# Shaping a minibinder for a bacterial effector binding domain

An arginine on a target loop stands at the edge of a hydrophobic patch, offering a binder both a positive charge and hydrogen bonds. It belongs to a bacterial transcription activator effector binding domain-containing protein from Microbacteriaceae.

Target sequence: MPDPTVQSPAFLTHKTVHSAVVRGIDVPVEDMIRFLDAAFSALRAASDAAAIAVDGSGFTVYHTELEGNIRVDAGYPLIAQLDGPIEFNGVTIEPGELEGGDLARAVFVGPYSELRGAWLEFLEGLEAQGKTPAMPYVEVYRALPSPVADPSALRTDLFAYV

Starting minibinder, 77 residues: SPELSEVYAEPTGVDEEEGLIYYDVTIEDENGEEKTFEVTLDVNSIFFDAPAEDGDAIIYAKVVDDNLQIKGVIPAQ

Predicted complex (target, then binder):
Amino acid sequence: MPDPTVQSPAFLTHKTVHSAVVRGIDVPVEDMIRFLDAAFSALRAASDAAAIAVDGSGFTVYHTELEGNIRVDAGYPLIAQLDGPIEFNGVTIEPGELEGGDLARAVFVGPYSELRGAWLEFLEGLEAQGKTPAMPYVEVYRALPSPVADPSALRTDLFAYV
Amino acid sequence: SPELSEVYAEPTGVDEEEGLIYYDVTIEDENGEEKTFEVTLDVNSIFFDAPAEDGDAIIYAKVVDDNLQIKGVIPAQ
Repeated sequence: MPDPTVQSPAFLTHKTVHSAVVRGIDVPVEDMIRFLDAAFSALRAASDAAAIAVDGSGFTVYHTELEGNIRVDAGYPLIAQLDGPIEFNGVTIEPGELEGGDLARAVFVGPYSELRGAWLEFLEGLEAQGKTPAMPYVEVYRALPSPVADPSALRTDLFAYV
Repeated sequence: SPELSEVYAEPTGVDEEEGLIYYDVTIEDENGEEKTFEVTLDVNSIFFDAPAEDGDAIIYAKVVDDNLQIKGVIPAQ
């Protein structure tokens, strides 16, 4: 069994960032992966077609606990604000913002199937340090120069507002 | 599929108070022509790693319709 690898948290203050987002509202939790796959596929296709001007790594925002129906967004940061919603491959991409604030960060290296364990360890560690982590929770998928063949080498940064 | 350029970049300037590092990035566009872009990195961005202590970075980017798209930044160590 691979162990989650979560380093000691770092703390930072980040600025509000304009984004292109696909909003998942009332998504059944069992459909979350299918939703995110379709959302990121559309966002990447929009970027390749220059319909959006990406300025960094893709991210997911969790607004609710992952049970029942959830609220989850998929997005990319933008160089310039999107003027309004666009449709791409049957998916609505909307202008959004990732609100600035004080964040705790953990670096996780491993397959996406282990992300839940990494989140639990990260949040538990923050609480043990006397922090009160708050939603939304943000995952940032670090871009790599080439496709990653080994899921155990994937890097995901985890952020919680503190 | 589009191919990313990997650019080793040394800072052209720093604004320590605002936490900003400036770079000139020279990269070939989709027509094979070299273009130079001014890039600003916020050291507190959650979308990029902090650069090395001397500010040196590896920037992964491509040009689409005369706009620079930055796909990743990592320290150059």

All structures and binding effects described here come from computational prediction, not from laboratory measurement.

That arginine, target R142, meets the binder loop carrying I46, F47, F48 and D49. Nearby, binder strands lie against target S47, D48, A50 and G56. Each trial makes substitutions in the parent, the best binder so far.

## Trial 1: N44S and F47I

Binder N44 grazes target L12, T13 and H14, while binder F47 nestles among target V17, F59, P77, L98 and V140. Against the target, this variant is predicted to perform far worse than the parent. No reliable pose emerges. Isoleucine may underfill the ring's space, though N44S could also contribute.

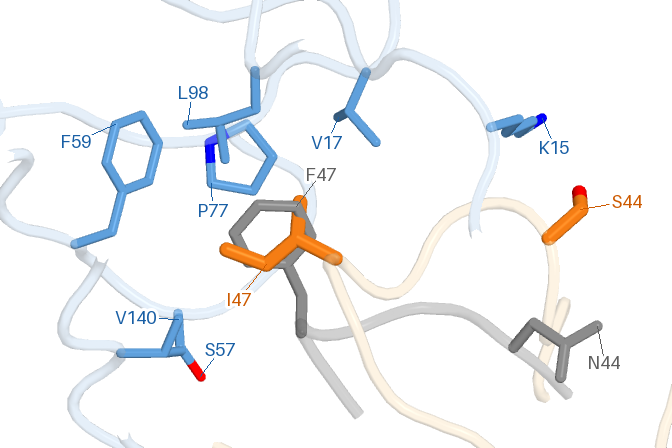
F47I and N44S near target V17, F59, P77 and L98, with old side chains gray, new ones orange and target residues blue. These views use one predicted model apiece and draw its polar contacts as dashes; some don't hold up in repeat predictions, and the text doesn't count them.

## Trial 2: F48E

Binder loop residue F48 rests on target D55 and G56. Under F48E, the interface is expected to become weaker. The binder's placement is uncertain, but trading a ring for a carboxylate beside D55 plausibly replaces packing with repulsion.

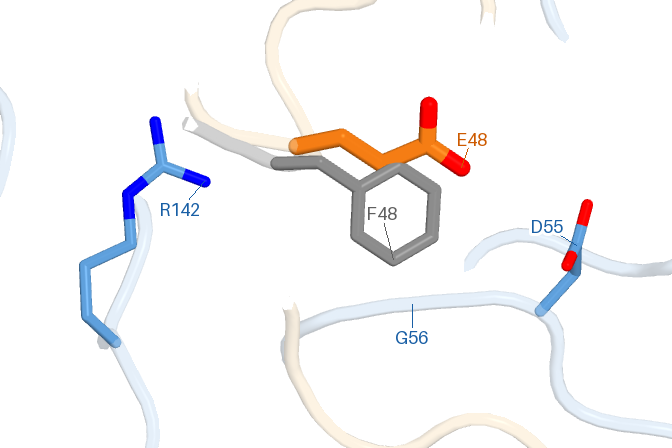
F48E beside target D55, G56 and R142.

## Trial 3: I46D and F47W

Binder I46 lies against target H14, V140 and F159, next to the pocket holding binder F47. When both substitutions are applied, predicted contact with the target weakens sharply. No dependable complex results. Burying a charge, crowding the pocket, or both could be responsible.

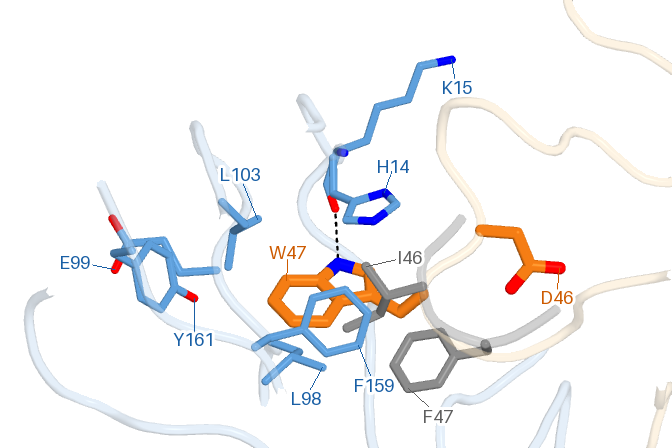
F47W and I46D near target H14, L98, L103 and F159.

## Trial 4: I46V and D49S

Binder I46 covers target H14, V140 and F159, and binder D49 forms salt bridges with target R142 and R155. Modeling suggests that this pair loosens binding relative to the parent. The pose is unresolved, but valine offers less hydrophobic surface and serine has no charge, so either may cost something.

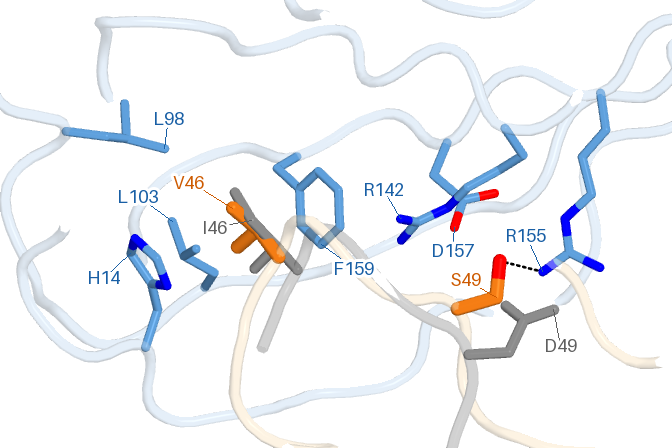
I46V and D49S near target H14, R142, R155 and F159.

## Trial 5: D65W

Binder D65, in a loop between strands, touches target A50. The D65W variant is predicted to perform far worse than the parent. It cannot be placed with confidence. Tryptophan may be too bulky for this turn, although the contacts do not establish a cause.

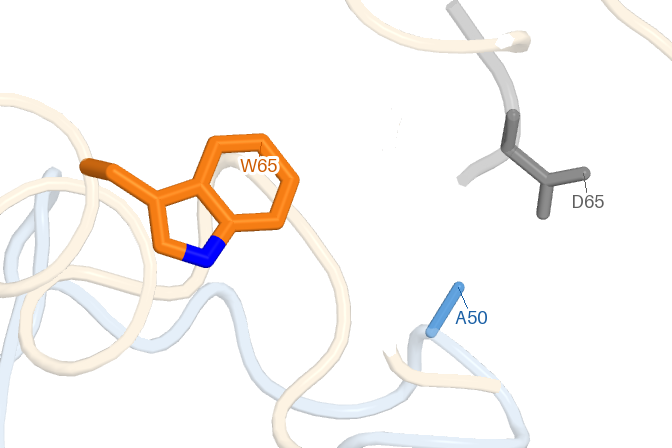
D65W, laid onto the parent's pose, beside target A50.

## Trial 6: F48Y

This substitution adds a hydroxyl to the binder ring lying on target D55 and G56. Under F48Y, the interface is expected to become much stronger, and the variant becomes the parent.

Y48 stays against D55. Elsewhere, binder L4 reaches target P145, binder N67 meets target A50, and binder Q69 hydrogen bonds to the target V54 backbone, while the binder F47 backbone releases target R142. Tyrosine probably suits this polar rim by keeping the ring while adding a polar tip.

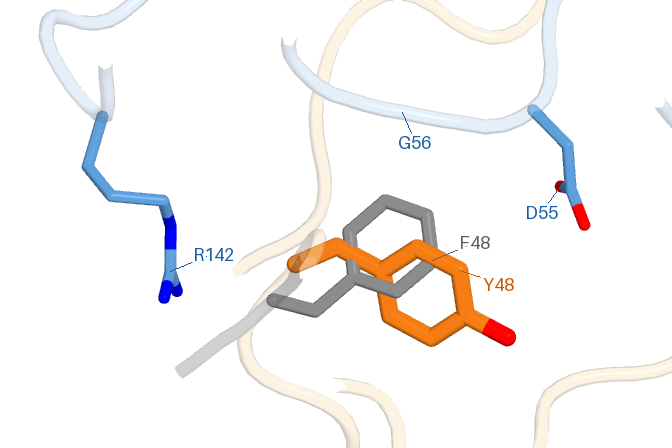
F48Y beside target D55, G56 and R142.

## Trial 7: Q69L and G72L

Binder strand residue Q69 hydrogen bonds to target S47 and the backbone of I52 and V54; binder G72 only brushes target P145. With both leucines, computed contact with the target weakens greatly. L69 touches target A53 and L72 meets target R142 and L144, while binder D49 loses its bridge to R142. The added packing apparently cannot repay the lost polar bonds.

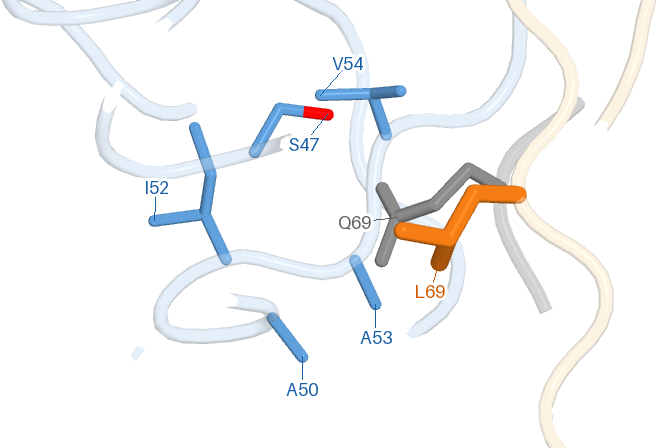
Q69L among target S47, I52, A53 and V54.

## Trial 8: K62E and Q69Y

Binder strand residue K62 pairs with target D48, close to the hydrogen bonds of binder Q69. The modeled complex suggests that these substitutions loosen binding considerably. E62 now faces a like charge, and Y69 leans on target A50 and A53 without glutamine's bonds. Either change could explain the loss.

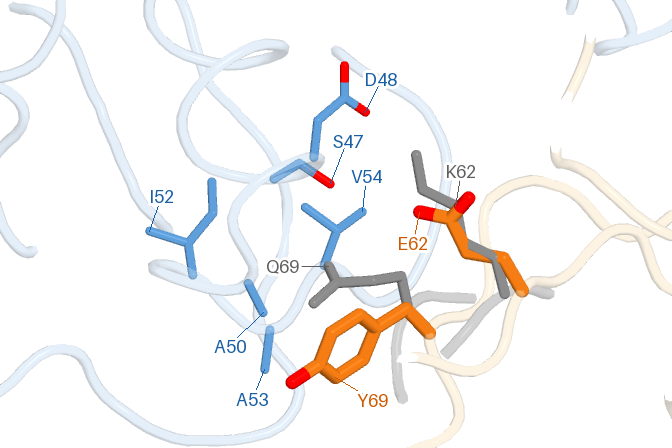
Q69Y and K62E near target S47, D48, A50 and A53.

## Trial 9: F47Q and Q69V

Binder F47 fills the hydrophobic pocket, and binder Q69 bonds to target S47, I52 and V54. This variant is predicted to fare far worse than the parent. Q47 hydrogen bonds to target D55 but leaves F59, L98 and V140, and V69 merely rests on target V54. Each side chain seems mismatched to the polarity of its surroundings.

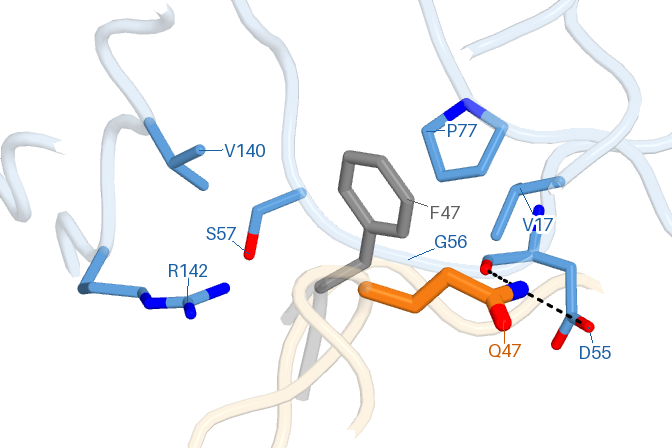
F47Q near target V17, D55, P77 and V140.

## Trial 10: N44L and F47W

Binder N44 skims target L12 to H14, while binder F47 sits in its pocket. Under these substitutions, the interface is expected to become much weaker. No trustworthy pose is found. As in trial 3, tryptophan may be too large, but neither trial tests it alone.

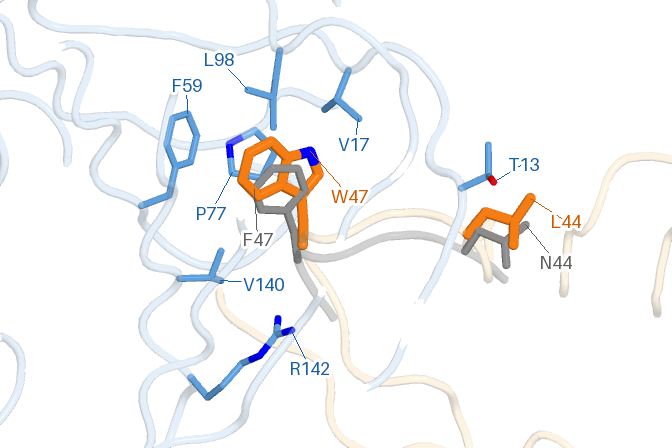
F47W and N44L near target T13, V17, F59 and V140.

## Trial 11: K62R and D65K

Binder K62 bridges to target D48, and binder D65 has no lasting contact in this parent. When both are replaced, predicted contact with the target strengthens, and the pair is carried forward.

R62 keeps the salt bridge and adds a hydrogen bond to target S47, while K65 lies on target A50. Arginine's broad guanidinium group can serve neighboring partners, which may help, though the credit cannot be divided between the substitutions.

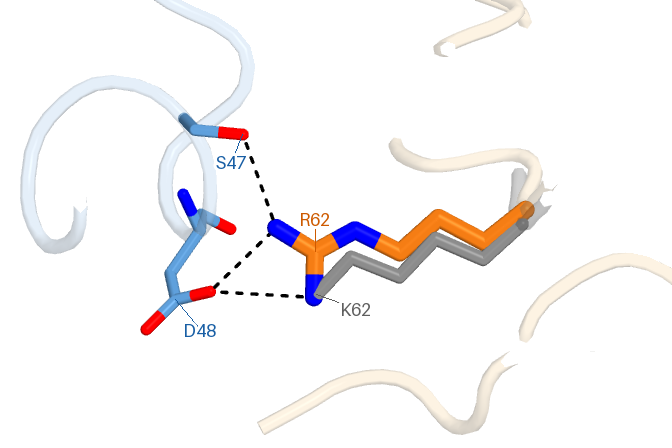
K62R beside target S47 and D48.

## Trial 12: F47L and A52L

Binder F47 contacts target V17, G56, F59, P77, L98 and V140, whereas binder loop residue A52 has no regular partner. The modeled complex suggests much looser binding than the parent's. L47 keeps its backbone bonds to target S57 but misses G56 and V140, and L52 stays unengaged. Incomplete filling is the likelier cause, although L52 could affect the fold.

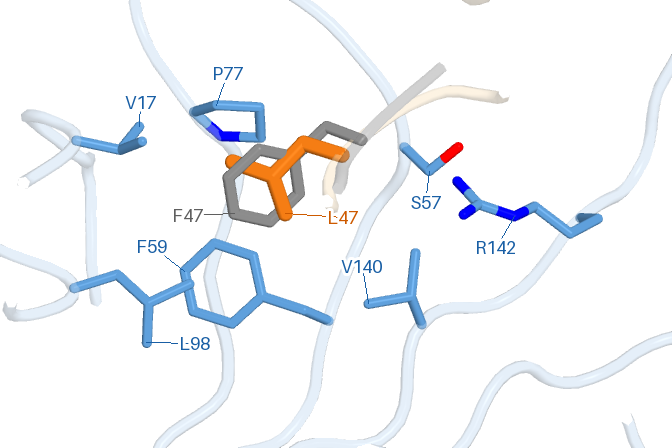
F47L among target V17, F59, P77, L98 and V140.

## Trial 13: F47V and P75N

The pocket residue F47 changes along with binder strand residue P75, which makes no persistent target contact. This variant is predicted to perform far worse than the parent. V47 packs against only target V17 and P77, N75 finds no partner, and binder D49 loses target R142. A small side chain again appears to leave the pocket underfilled.

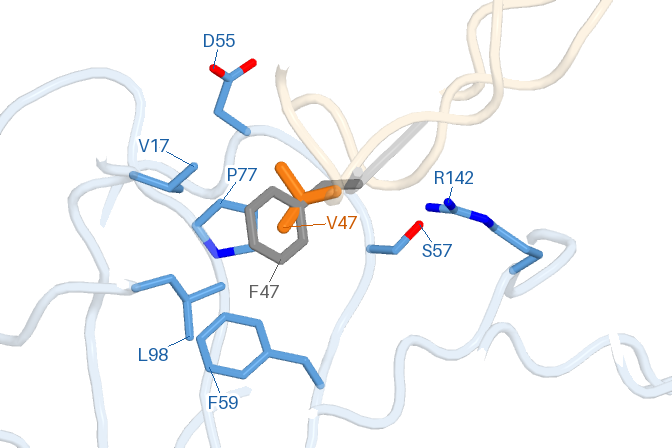
F47V among target V17, F59, P77 and L98.

## Trial 14: L68W and K71I

On the same binder strand, L68 lightly touches target A53 and I79, and K71 bonds to target S47 and lies on V54. Under this pair, the interface is expected to become neither stronger nor weaker, so the parent stays. W68 gains target I79 as binder I70 loses it, and I71 makes only glancing contacts. Gains and losses may cancel.

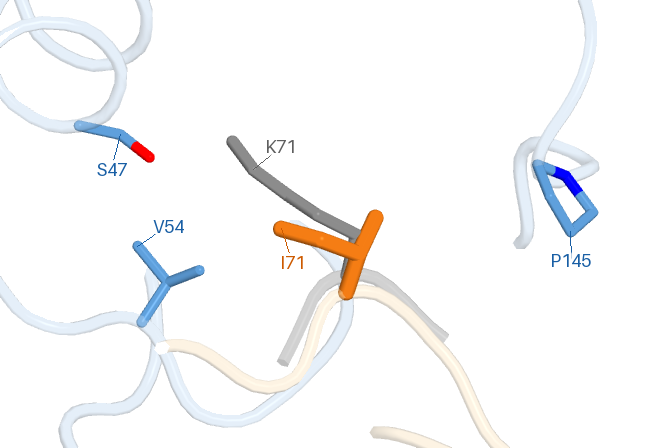
K71I near target S47, V54 and P145.

## Trial 15: L4Y and Y60I

Binder loop residue L4 grazes target P145, on which binder strand residue Y60 rests. With both substitutions, predicted contact persists essentially unchanged, and neither is kept. I60 still covers P145, and Y4 just skims target S47 and V54. The proline apparently accepts either an aromatic or an aliphatic neighbor.

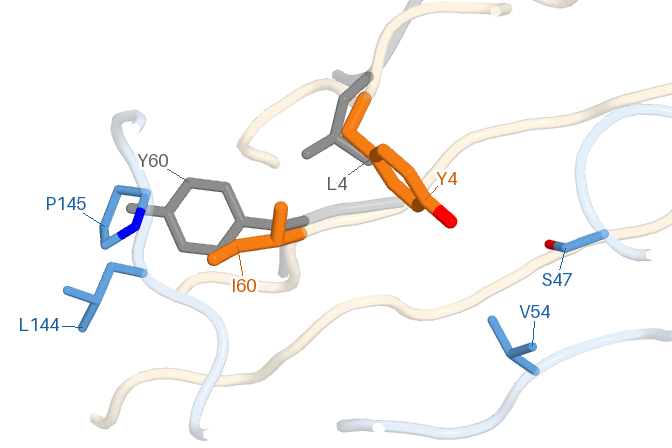
Y60I and L4Y near target S47, V54, L144 and P145.

## Trial 16: K71F

Binder K71 hydrogen bonds to target S47 and runs along V54. The modeled complex suggests that K71F loosens binding. The ring contacts target V54, Y76 and P145, but target S47 loses hydrogen bonds from binder positions 69 and 71, and binder D49 loses target R142. In this parent, the polar losses seem to outweigh the new packing.

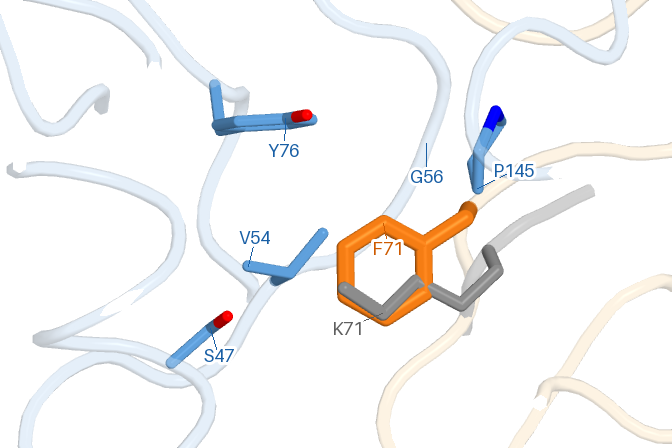
K71F near target S47, V54, Y76 and P145.

## Trial 17: N67V and K71F

Binder strand residue N67 scarcely reaches target A50, and binder K71 engages target S47 and V54. This variant is predicted to perform better than the parent, and it becomes the new parent.

V67 settles on target A50 and A53, F71 lies on target V54 and L144, and binder D49 keeps its salt bridges. Only N67V separates this variant from trial 16, so valine makes the difference when F71 is present, probably by covering the alanine methyl groups.

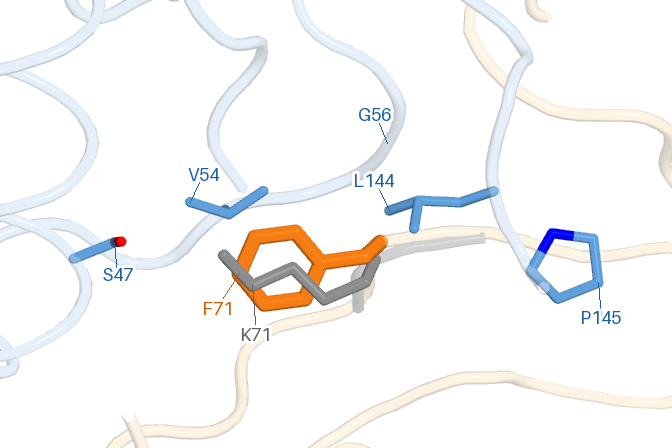
K71F near target S47, V54, L144 and P145.

## Trial 18: L4M and L68F

Binder L4 now rests on target L144, and binder L68 on target I79. Under these substitutions, expected interface strength stays about the same, and the parent is retained. M4 shifts to target P145 and F68 hardly reaches I79, while binder Q69 regains bonds to target S47 and V54. These peripheral positions seem tolerant of hydrophobic exchanges.

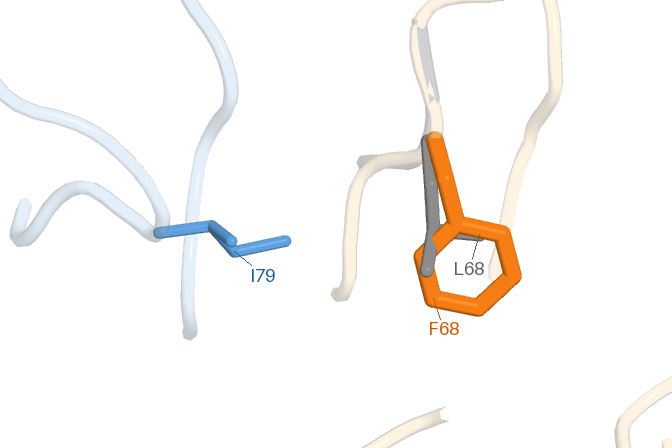
L68F beside target I79.

## Trial 19: E18A and K65M

The backbone of binder loop residue E18 hydrogen bonds to target K15, and binder K65 touches target A50. When both are replaced, predicted contact weakens severely, so the parent stays. No convincing pose forms. The contacts do not explain this, since alanine retains the backbone and methionine could still pack.

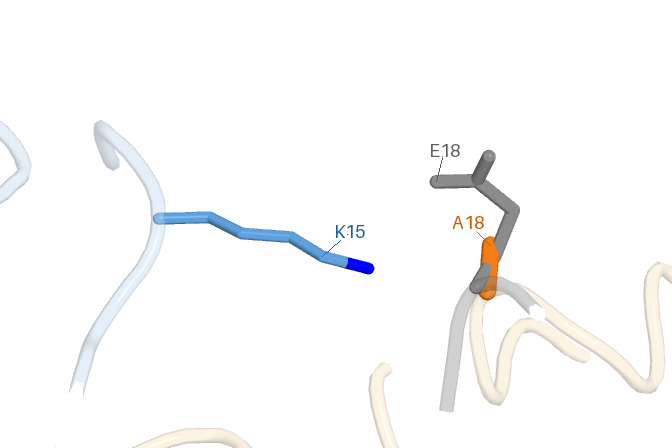
E18A beside target K15.

## What the target wants

The best design comes from trial 17 and carries F48Y, K62R, D65K, N67V and K71F. It is predicted to bind far better than the start.

Its sequence: SPELSEVYAEPTGVDEEEGLIYYDVTIEDENGEEKTFEVTLDVNSIFYDAPAEDGDAIIYARVVKDVLQIFGVIPAQ

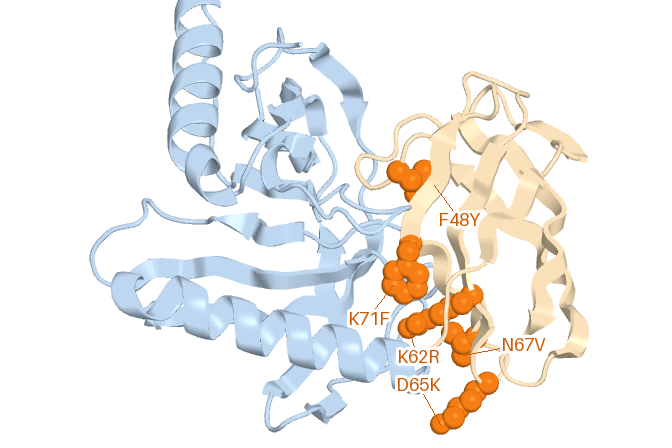
The whole final complex, with the target pale blue, the binder pale orange and side chains that differ from the start as orange spheres.

The predictions favor a binder loop with phenylalanine at 47 in the pocket of target V17, F59, P77, L98 and V140. Every variant replacing it fares far worse, though each carries a second substitution. Around it, they favor isoleucine at 46 on the hydrophobic surface, tyrosine at 48 beside target D55, and aspartate at 49 facing target R142 and R155.

Along the binder strands, they favor a positive residue at 62 opposite target D48, a small hydrophobic one at 67, and glutamine at 69 to bond with the target backbone. Lysine at 65 is supported together with R62, and phenylalanine at 71 only together with V67. Binder positions 4, 60 and 68 appear more forgiving.

The predictions argue against acids at binder positions 46, 48 and 62, large hydrophobic residues at 65, and trading the hydrogen bonds of Q69 for nonpolar packing.